# Recognition of ThiS by an Antibody Fv

The target was the bacterial thiamine biosynthesis protein ThiS: METVSVNGNIIEWTEGMTVRDVLNVMKYTFKLLIVDVNGEHVKRDQYDTYKVPKNSEVNVIHLMSGG

The starting antibody Fv, numbered sequentially along each chain: VH: EVQLVQSGAEVKKPGASVKVSCKASGFTVDHFLAHWVRQRPGQGLEWIGWILSEDGMTMFDPKFQGKARITVDASISTAYLELSRLRSDDTAVYYCSRGFLHYWGQGTLVTVSS VL: AVVMTQTPLSLPVTLGQPASISCKSSQSVEDAFGNTNLNWFQQRPGQSPKRLIYLVSNRASGVPDRFSGSGSGTDFTLKISRVEAEDLGVYYCWQGLGGPFTFGQGTKLEIK

In silico complex, binder last:
Amino acid sequence: METVSVNGNIIEWTEGMTVRDVLNVMKYTFKLLIVDVNGEHVKRDQYDTYKVPKNSEVNVIHLMSGG
Amino acid sequence: EVQLVQSGAEVKKPGASVKVSCKASGFTVDHFLAHWVRQRPGQGLEWIGWILSEDGMTMFDPKFQGKARITVDASISTAYLELSRLRSDDTAVYYCSRGFLHYWGQGTLVTVSS
Amino acid sequence: AVVMTQTPLSLPVTLGQPASISCKSSQSVEDAFGNTNLNWFQQRPGQSPKRLIYLVSNRASGVPDRFSGSGSGTDFTLKISRVEAEDLGVYYCWQGLGGPFTFGQGTKLEIK
């Protein structure tokens, strides 16, 4: 089984897996996210097309607004 | 491989401004999250702020709000830190970083002296 | 802002012996996803910082397995199982939750 790490959580990797797929597997439903794949920023409009390599370190943070 | 290369050392007088650059190479994407971090002589690391290159959104530690300005030129994969109204206690090494502090530049010494 | 407090600030060690560094946060650093955003960085003399541990216990790529992180709540620990000469330098904890991001004061690891 091939994997990716998402915020330190190991999930199964599948060929063609996108950032959107990762967010769906993790159930990350927040709108204002910053996604990083191996230290590289993935724009929000690329979530559906950016293919995550196997064995990647994916980091996702929720942007907190002030107040 | 991934590299962040910063502009050279600066010597400034109190009251002046300085602009430090940080150019990235070896990345496969053209947008980035960039941070600036300060280290005064003999002191620890201090996070200054970040910029998200895709829309120019910034956040700062409150003690740098109004002192620091962070900008980006995504077309050349470069982030900038501008510091205004320099004081002697702004003397420090200034580091840039990308991602969630994954990659670091070599640092830029800014010396403020009369 | 979240204050990160490291102890000790200076840690003299003997090569081959273990070392342990504490980091305490003034409040929770758990993010909206339930992950604890506590990270460790190493700065060797004259060098830029380097990421060691992310999200409490995950070693960054290329970091030797003699480095380990642990902790929960507000209390976190970085351990080196057998100190080597290349390990000397300053170690920082860092919270990446925000509001703003903050480093601990640093712990200087010195060889006796």
């Amino acid at each position: 089984m091939e994997t990716v790490s998402v915020n330190g959580n190991i999930i199964e990797w599948t060929e063609g897996m996108t950032v959107r797929d990762v967010l769906n597997v993790m159930k990350y439903t927040f709108k204002l996210l910053i996604v990083d794949v191996n230290g590289e920023h993935v724009k929000r409009d690329q979530y559906d097309t950016y293919k995550v390599p196997k064995n990647s370190e994916v980091n996702v943070i929720h942007l907190m607004s002030g107040g | 491989e991934v590299q962040l290369v910063q502009s050279g050392a600066e010597v400034k007088k109190p009251g002046a401004s300085v602009k430090v650059s940080c150019k990235a190479s070896g990345f496969t994407v053209d947008h980035f999250l960039a941070h600036w971090v300060r280290q005064r002589p003999g002191q620890g690391l201090e996070w200054i702020g970040w910029i998200l290159s895709e829309d120019g959104m910034t956040m700062f530690d409150p003690k740098f709000q109004g002192k620091a300005r962070i900008t980006v030129d995504a077309s050349i994969s470069t982030a900038y830190l501008e510091l205004s109204r320099l004081r002697s206690d702004d003397t420090a090494v200034y580091y840039c970083s990308r991602g969630f502090l994954h990659y670091w530049g070599q640092g830029t010494l800014v010396t403020v002296s009369s | 802002a979240v204050v990160m407090t490291q102890t000790p600030l200076s840690l003299p060690v003997t090569l081959g012996q273990p070392a342990s560094i504490s980091c305490k946060s003034s409040q929770s650093v758990e993010d909206a996803f339930g992950n604890t955003n506590l990270n460790w960085f190493q700065q060797r003399p004259g060098q830029s910082p380097k990421r060691l541990i992310y999200l409490v216990s995950n070693r960054a790529s290329g970091v030797p397995d003699r480095f380990s992180g642990s902790g929960s709540g507000t209390d976190f620990t970085l351990k080196i199982s057998r100190v080597e000469a290349e390990d000397l330098g300053v170690y920082y904890c860092w919270q990446g939750l925000g509001g703003p991001f903050t480093f601990g004061q640093g712990t200087k690891l010195e060889i006796k």

All structures were computed, and the effects on binding are predictions that no experiment has tested.

## The heavy-chain loops and the stretch around H41

Round 1 made the swap H:H31S, which was predicted to stabilize the complex (H: and L: mark the antibody's heavy and light chains, and target residues have no prefix). The histidine in CDR-H1 had rested against K43. Serine kept that contact and also hydrogen-bonded to H41, while the backbone of nearby H:V29 gained a bond to E40. Removing the ring may have let the loop settle more comfortably. This design became the baseline, the running best on which further swaps were made.

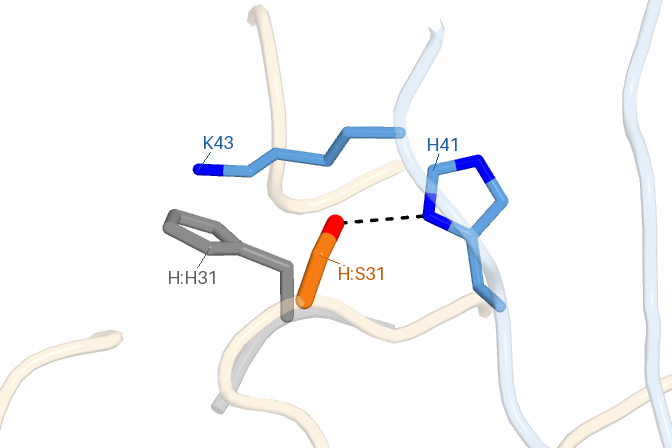
H:H31S beside H41 and K43, with the old side chain in gray, the new one in orange and target residues in blue. In every panel, a dashed line is a polar contact in that particular model; the text counts only contacts that most of the models share.

Round 2 tried H:L52M in CDR-H2 and was inferior by the score. Leucine had packed against H41, whereas methionine only grazed I34 and H41. A flexible, unbranched chain probably filled this space less well, and leucine stayed.

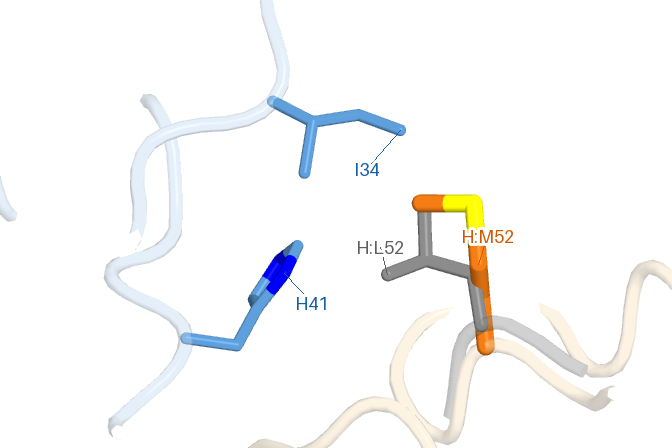
H:L52M with target residues I34 and H41.

Round 3 combined H:S31A/H:G99P/H:F100N/L:N35K and was predicted to be severely damaging. In the baseline, H:S31 bonded to H41, H:G99 lay near D36 and G39, H:F100 covered I34, D36, N59 and I61, and L:N35 touched N7. The variant could not be placed reliably on the target, so its contacts were unknown. Stiffening CDR-H3 and removing its hydrophobic ring were plausible causes, but no single swap could be blamed. All were discarded.

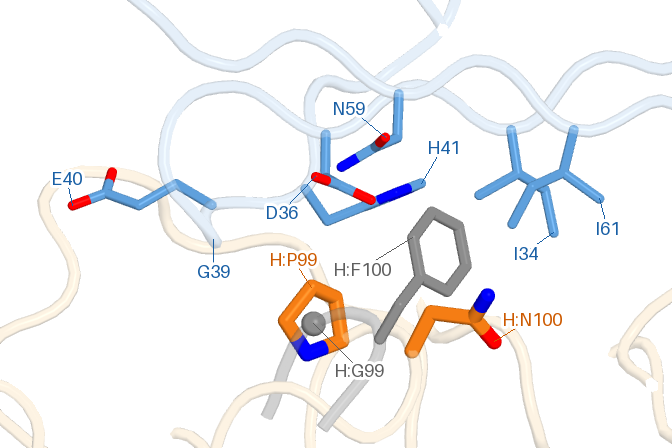
H:F100N/H:G99P with target residues I34, D36, G39, E40, H41, N59 and I61.

In round 4, H:H102Y was predicted to be beneficial. This CDR-H3 histidine had touched G39 and hydrogen-bonded to E57. Tyrosine gave up the bond and lay across both N38 and G39. Glycine leaves the backbone exposed, and a broader ring may have covered that surface well enough to outweigh the lost polar contact. The swap entered the baseline.

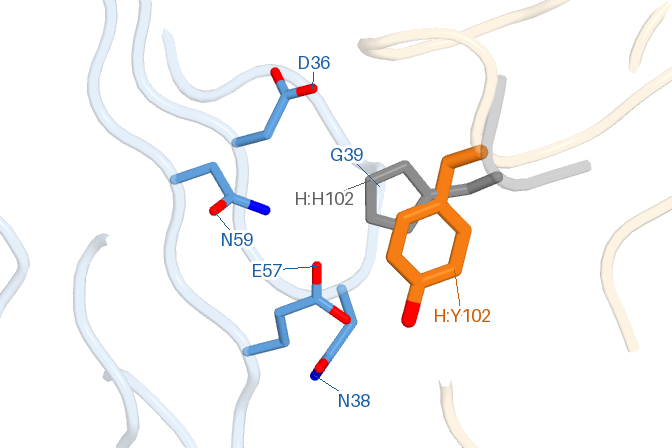
H:H102Y among target residues D36, N38, G39, E57 and N59.

## The surfaces around F30 and I34

Round 5 placed L:A32P in CDR-L1, a change predicted to be neutral. Proline preserved alanine's contact with F30 and also reached H62. The extra contact brought no evident advantage, and alanine was retained.

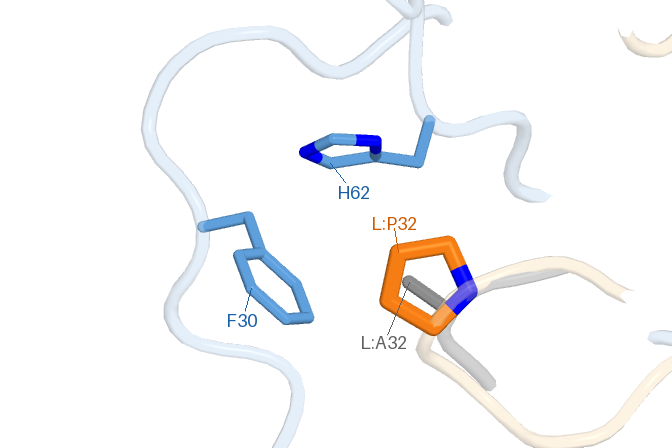
L:A32P next to target residues F30 and H62.

Round 6 tested H:L52I, which was level with the baseline by the score. Isoleucine leaned on I34 where leucine had leaned on H41, and H:L33 took up the contact with H41. Set beside the methionine result, this suggested that either branched aliphatic side chain could serve here. The baseline kept leucine.

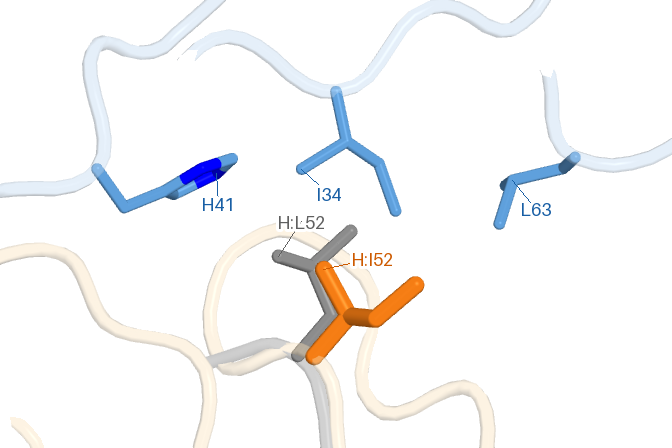
H:L52I with target residues I34, H41 and L63.

Round 7 introduced H:V29N/L:F33Y/L:G96N/L:P100M, together predicted to be advantageous. H:N29 kept valine's contacts with E40 and Y50, and added hydrogen bonds to Y50 and the H41 backbone. L:Y33 stayed against Y28 and F30 but exchanged L33, V60 and I61 for H62, while bonding to the side chain and backbone of T29. In CDR-L3, L:N96 reached I61 where glycine had made no lasting contact, and position L:100 engaged the target neither before nor after.

The whole Fv also shifted. H:F100 gained V60, H:Y102 left N38 to touch D36 and bond to N59, and the salt bridge from H:D30 to K43 disappeared. The new hydrogen bonds may have helped, but the credit could not be divided, and the entire set was carried forward.

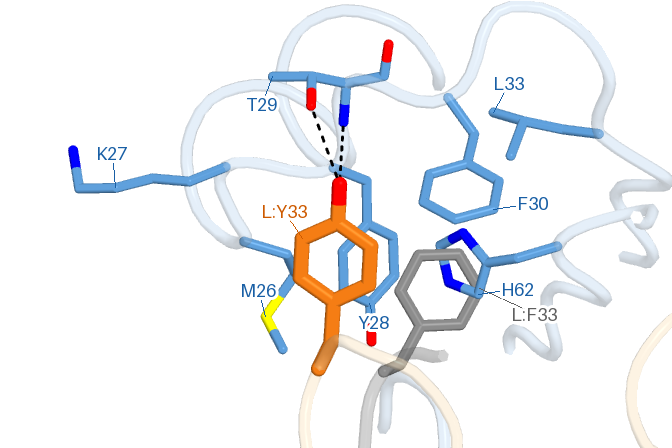
L:F33Y with target residues M26 through F30, L33 and H62.

Round 8 made H:L33R/H:F100M/L:Y54F/L:L55T and was predicted to be tolerated, without gain. H:R33 kept leucine's contact with I34 and added a salt bridge to D36 and a hydrogen bond to H41. H:M100 bonded to D36 through its backbone but lost the ring's packing against I34, D36 and V60. The light-chain replacements still touched E57 and N7, respectively. Polar gains may have offset lost packing, and none of the swaps was adopted.

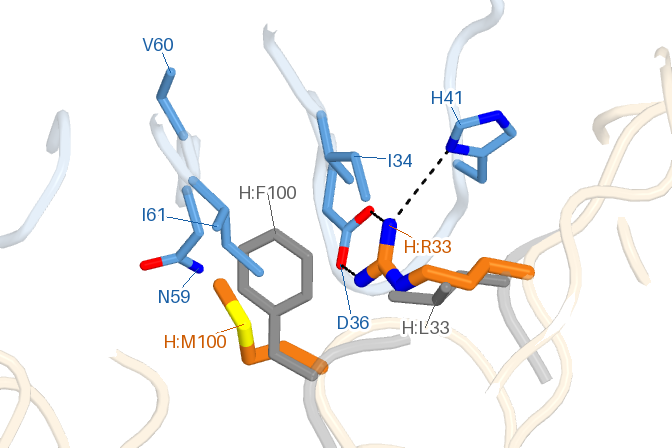
H:F100M/H:L33R with target residues I34, D36, H41, N59, V60 and I61.

## CDR-L2 and the neighboring loops

In round 9, L:S57N was predicted to leave the stability of the complex essentially unchanged. Neither serine nor asparagine at this CDR-L2 position made a persistent contact with ThiS, which probably explained the indifference. Serine remained.

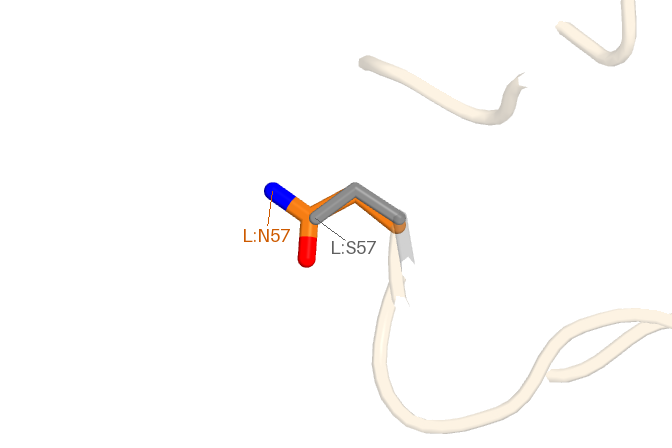
L:S57N, with no target residue near enough to be drawn.

Round 10 brought H:Y102W, predicted to be neutral. Tyrosine had touched D36 and G39 and bonded to N59, whereas tryptophan spread over N38, G39 and E57. Elsewhere, the H:F100 backbone gained a bond to D36 and L:N96 lost I61. Either large ring seemed able to cover G39, so the tyrosine hydroxyl was probably dispensable. The baseline did not change.

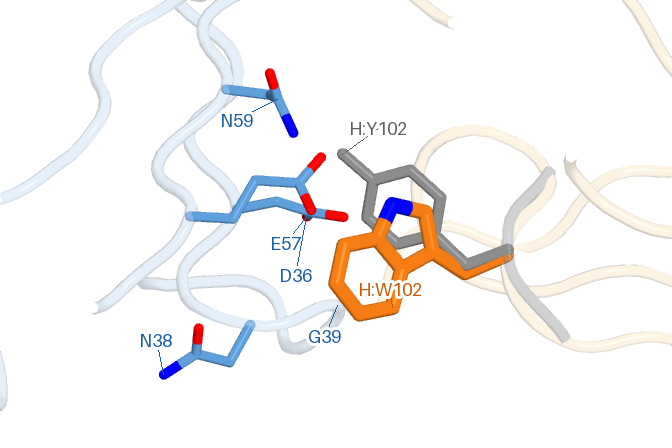
H:Y102W among target residues D36, N38, G39, E57 and N59.

Round 11 joined L:Y33D/L:L55E/L:N58L and was about equal to the baseline by the score. Aspartate touched only Y28, giving up tyrosine's bonds to T29 and its packing against F30 and H62. In CDR-L2, L:E55 added G8 to the existing N7 contact, and L:L58 settled against G8, which asparagine had only brushed. CDR-H3 gained hydrogen bonds to D36, N38 and E57. Either these gains compensated, or the L:Y33 ring mattered less than its contacts implied. The swaps were set aside.

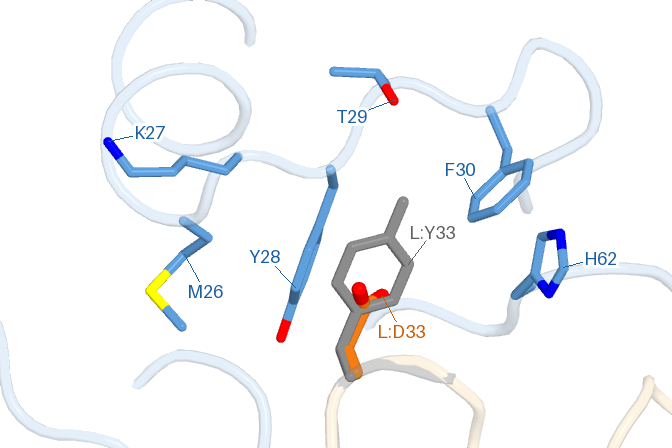
L:Y33D with target residues M26 through F30 and H62.

## CDR-H1 and the light-chain contacts near H62

Round 12 tried H:N29S, which was predicted to be tolerated but no improvement. Serine lost asparagine's packing against E40 and Y50 and its bond to Y50. It preserved the bond from its own backbone to E40 and the bond to the H41 backbone. A small polar residue therefore appeared sufficient, with Y50 an optional partner. Asparagine stayed in the baseline.

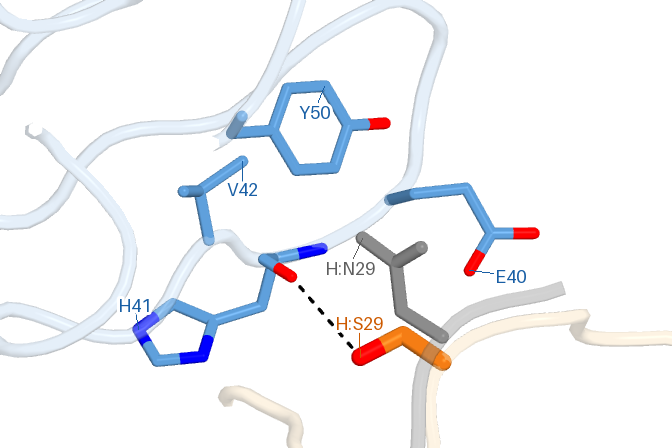
H:N29S with target residues E40, H41, V42 and Y50.

In round 13, H:L33I/H:L52A/L:Y33F/L:G98A was predicted to destabilize the complex. H:I33 added H41 to its contact with I34, and L:A98 met M64, which glycine had only skimmed. L:F33 lost the bonds to T29 but reached L33 and V60. H:A52 no longer engaged the target, where leucine had lain against I34 and H41. That vacancy was a plausible cause, in keeping with round 2, although the swap was not isolated and H:Y102 also lost its bond to N59. The set was dropped.

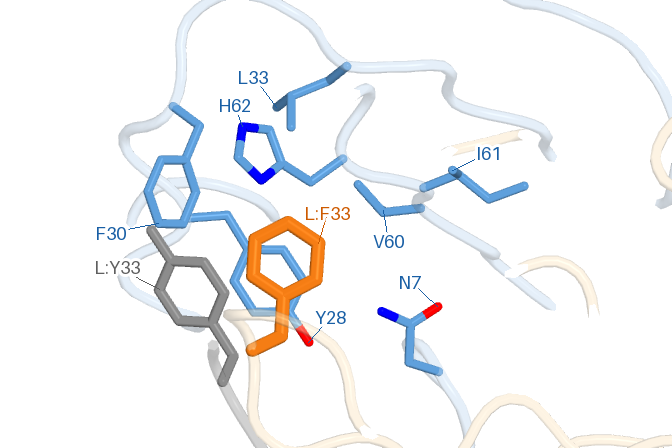
L:Y33F with target residues N7, Y28, F30, L33, V60, I61 and H62.

Round 14 applied L:D31I/L:Y33A/L:N58H and was predicted to be neutral. Alanine reduced the tyrosine's packing and hydrogen bonds to glancing contacts with N9, M26 and Y28. L:I31 rested on N7, where aspartate had hovered near H62, and L:H58 lost a faint contact with G8. Meanwhile, L:N35 moved its hydrogen bond from Y28 to the N7 backbone. Once again, a ring at L:33 seemed unnecessary, at least when its neighbors also changed. The baseline stood.

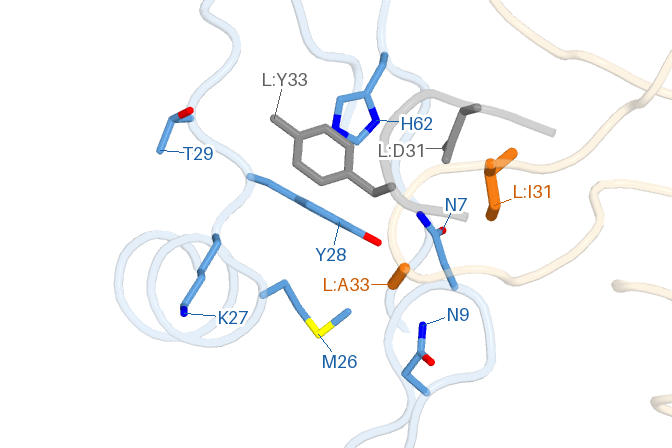
L:Y33A/L:D31I with target residues N7, N9, M26 through T29 and H62.

Round 15 made L:G99N in CDR-L3, a swap predicted to be deleterious. Glycine had only grazed I61 and L63, while asparagine packed against L63 and M64 and bonded to the M64 backbone. CDR-H3 also gained bonds to D36 and E57. However, H:W50 and H:L52 both lost I34, and H:F100 lost V60. The added side chain may have won its local contacts at the cost of more valuable hydrophobic packing by the heavy chain. Glycine was kept.

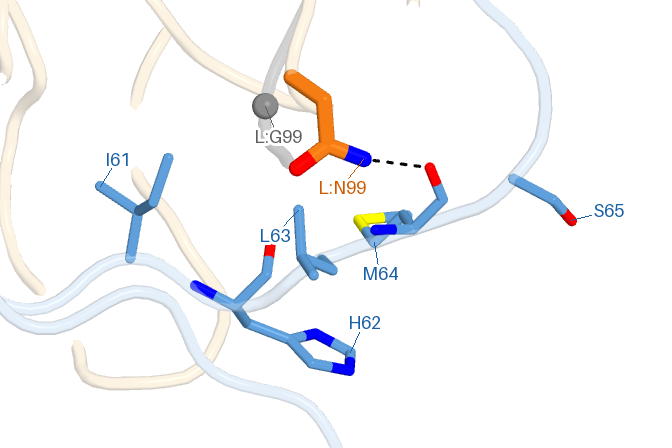
L:G99N beside target residues I61 through S65.

## From the K43 edge to the I34 and I61 strands

In round 16, H:S31R was neither superior nor inferior by the score. Arginine still touched K43, but it lost serine's bond to H41 and brought a positive charge close to the lysine. The contacts did not explain why this went unpenalized. The result did suggest that the gain in round 1 owed more to removing histidine than to serine's particular bond. Serine was retained.

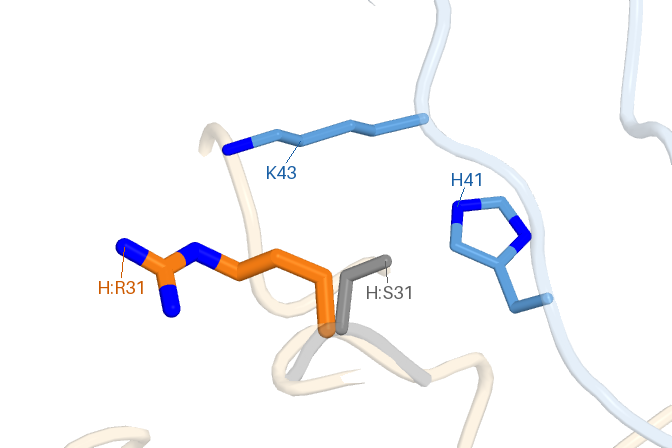
H:S31R with target residues H41 and K43.

Round 17 combined H:N29I/H:F32W/H:G99D/H:Y102Q and was predicted to destabilize the complex greatly. H:I29 lost all of asparagine's contacts with E40, H41 and Y50, and H:F27 and the H:T28 backbone let go of E40. H:W32, like phenylalanine, scarcely reached H41. H:D99 touched I34 and bonded to H41, where glycine had merely brushed D36. H:Q102 lost G39 and N59 and only grazed D36. Detachment of CDR-H1 from E40 and loss of the H:102 ring may both have contributed, but their effects could not be separated. Nothing was carried forward.

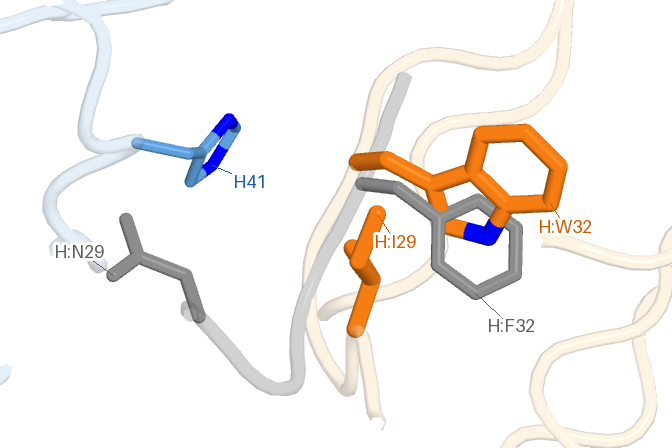
H:N29I/H:F32W near target residue H41, with the old binder laid onto the new pose.

Round 18 introduced H:F100I/L:N37Q/L:F101P and was superior by the score. Isoleucine kept phenylalanine's contacts with I34, D36, N59 and I61, gave up V60, and bonded to D36 through its backbone. L:Q37 came just within reach of V60 and I61, which asparagine had not engaged, while L:P101 relinquished I61. In CDR-H1, H:N29 traded its bond to Y50 for one to Q46, which H:S31 also bonded. Removing the bulky rings near I61 may have let the loops reseat, although no swap could be credited alone. The set became the baseline.

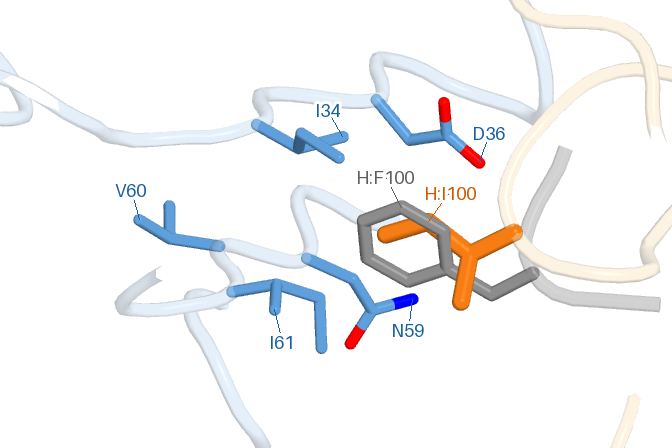
H:F100I with target residues I34, D36, N59, V60 and I61.

## The assembled interface

The round 18 design was the best overall, far superior to the start by the score and with a confidently predicted interface. It carried H:V29N/H:H31S/H:F100I/H:H102Y and L:F33Y/L:N37Q/L:G96N/L:P100M/L:F101P.

Its sequence was: VH: EVQLVQSGAEVKKPGASVKVSCKASGFTNDSFLAHWVRQRPGQGLEWIGWILSEDGMTMFDPKFQGKARITVDASISTAYLELSRLRSDDTAVYYCSRGILYYWGQGTLVTVSS VL: AVVMTQTPLSLPVTLGQPASISCKSSQSVEDAYGNTQLNWFQQRPGQSPKRLIYLVSNRASGVPDRFSGSGSGTDFTLKISRVEAEDLGVYYCWQNLGGMPTFGQGTKLEIK

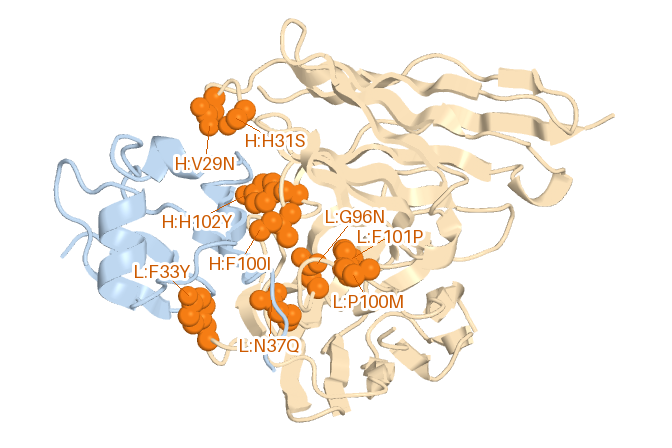
The whole final complex, with ThiS in pale blue, the Fv in pale orange and side chains that differ from the start as orange spheres.

The predictions favored a binder that covered the I34 and I61 strands with hydrophobic side chains and met the E40 and H41 edge with hydrogen bonds. At H:100 this meant a nonpolar residue, with isoleucine in the best design and phenylalanine or methionine workable in other combinations. H:52 favored leucine or isoleucine, alongside H:W50 on I34, and H:102 favored tyrosine or tryptophan over G39. In CDR-H1, H:F27 and H:T28 held E40, asparagine or serine at H:29 reached the H41 backbone, and serine was preferred to histidine at H:31, where arginine was also tolerated. CDR-L1 and CDR-L2 were more permissive, even at the well-connected L:33.

The predictions disfavored methionine at H:52 and asparagine in place of glycine at L:99. Less certainly, because these swaps came in groups, they also argued against alanine at H:52, proline or aspartate at H:99, isoleucine at H:29, and amide side chains at H:100 or H:102. Above all, they favored keeping the heavy chain seated on I34, E40 and H41 over adding contacts at the rim.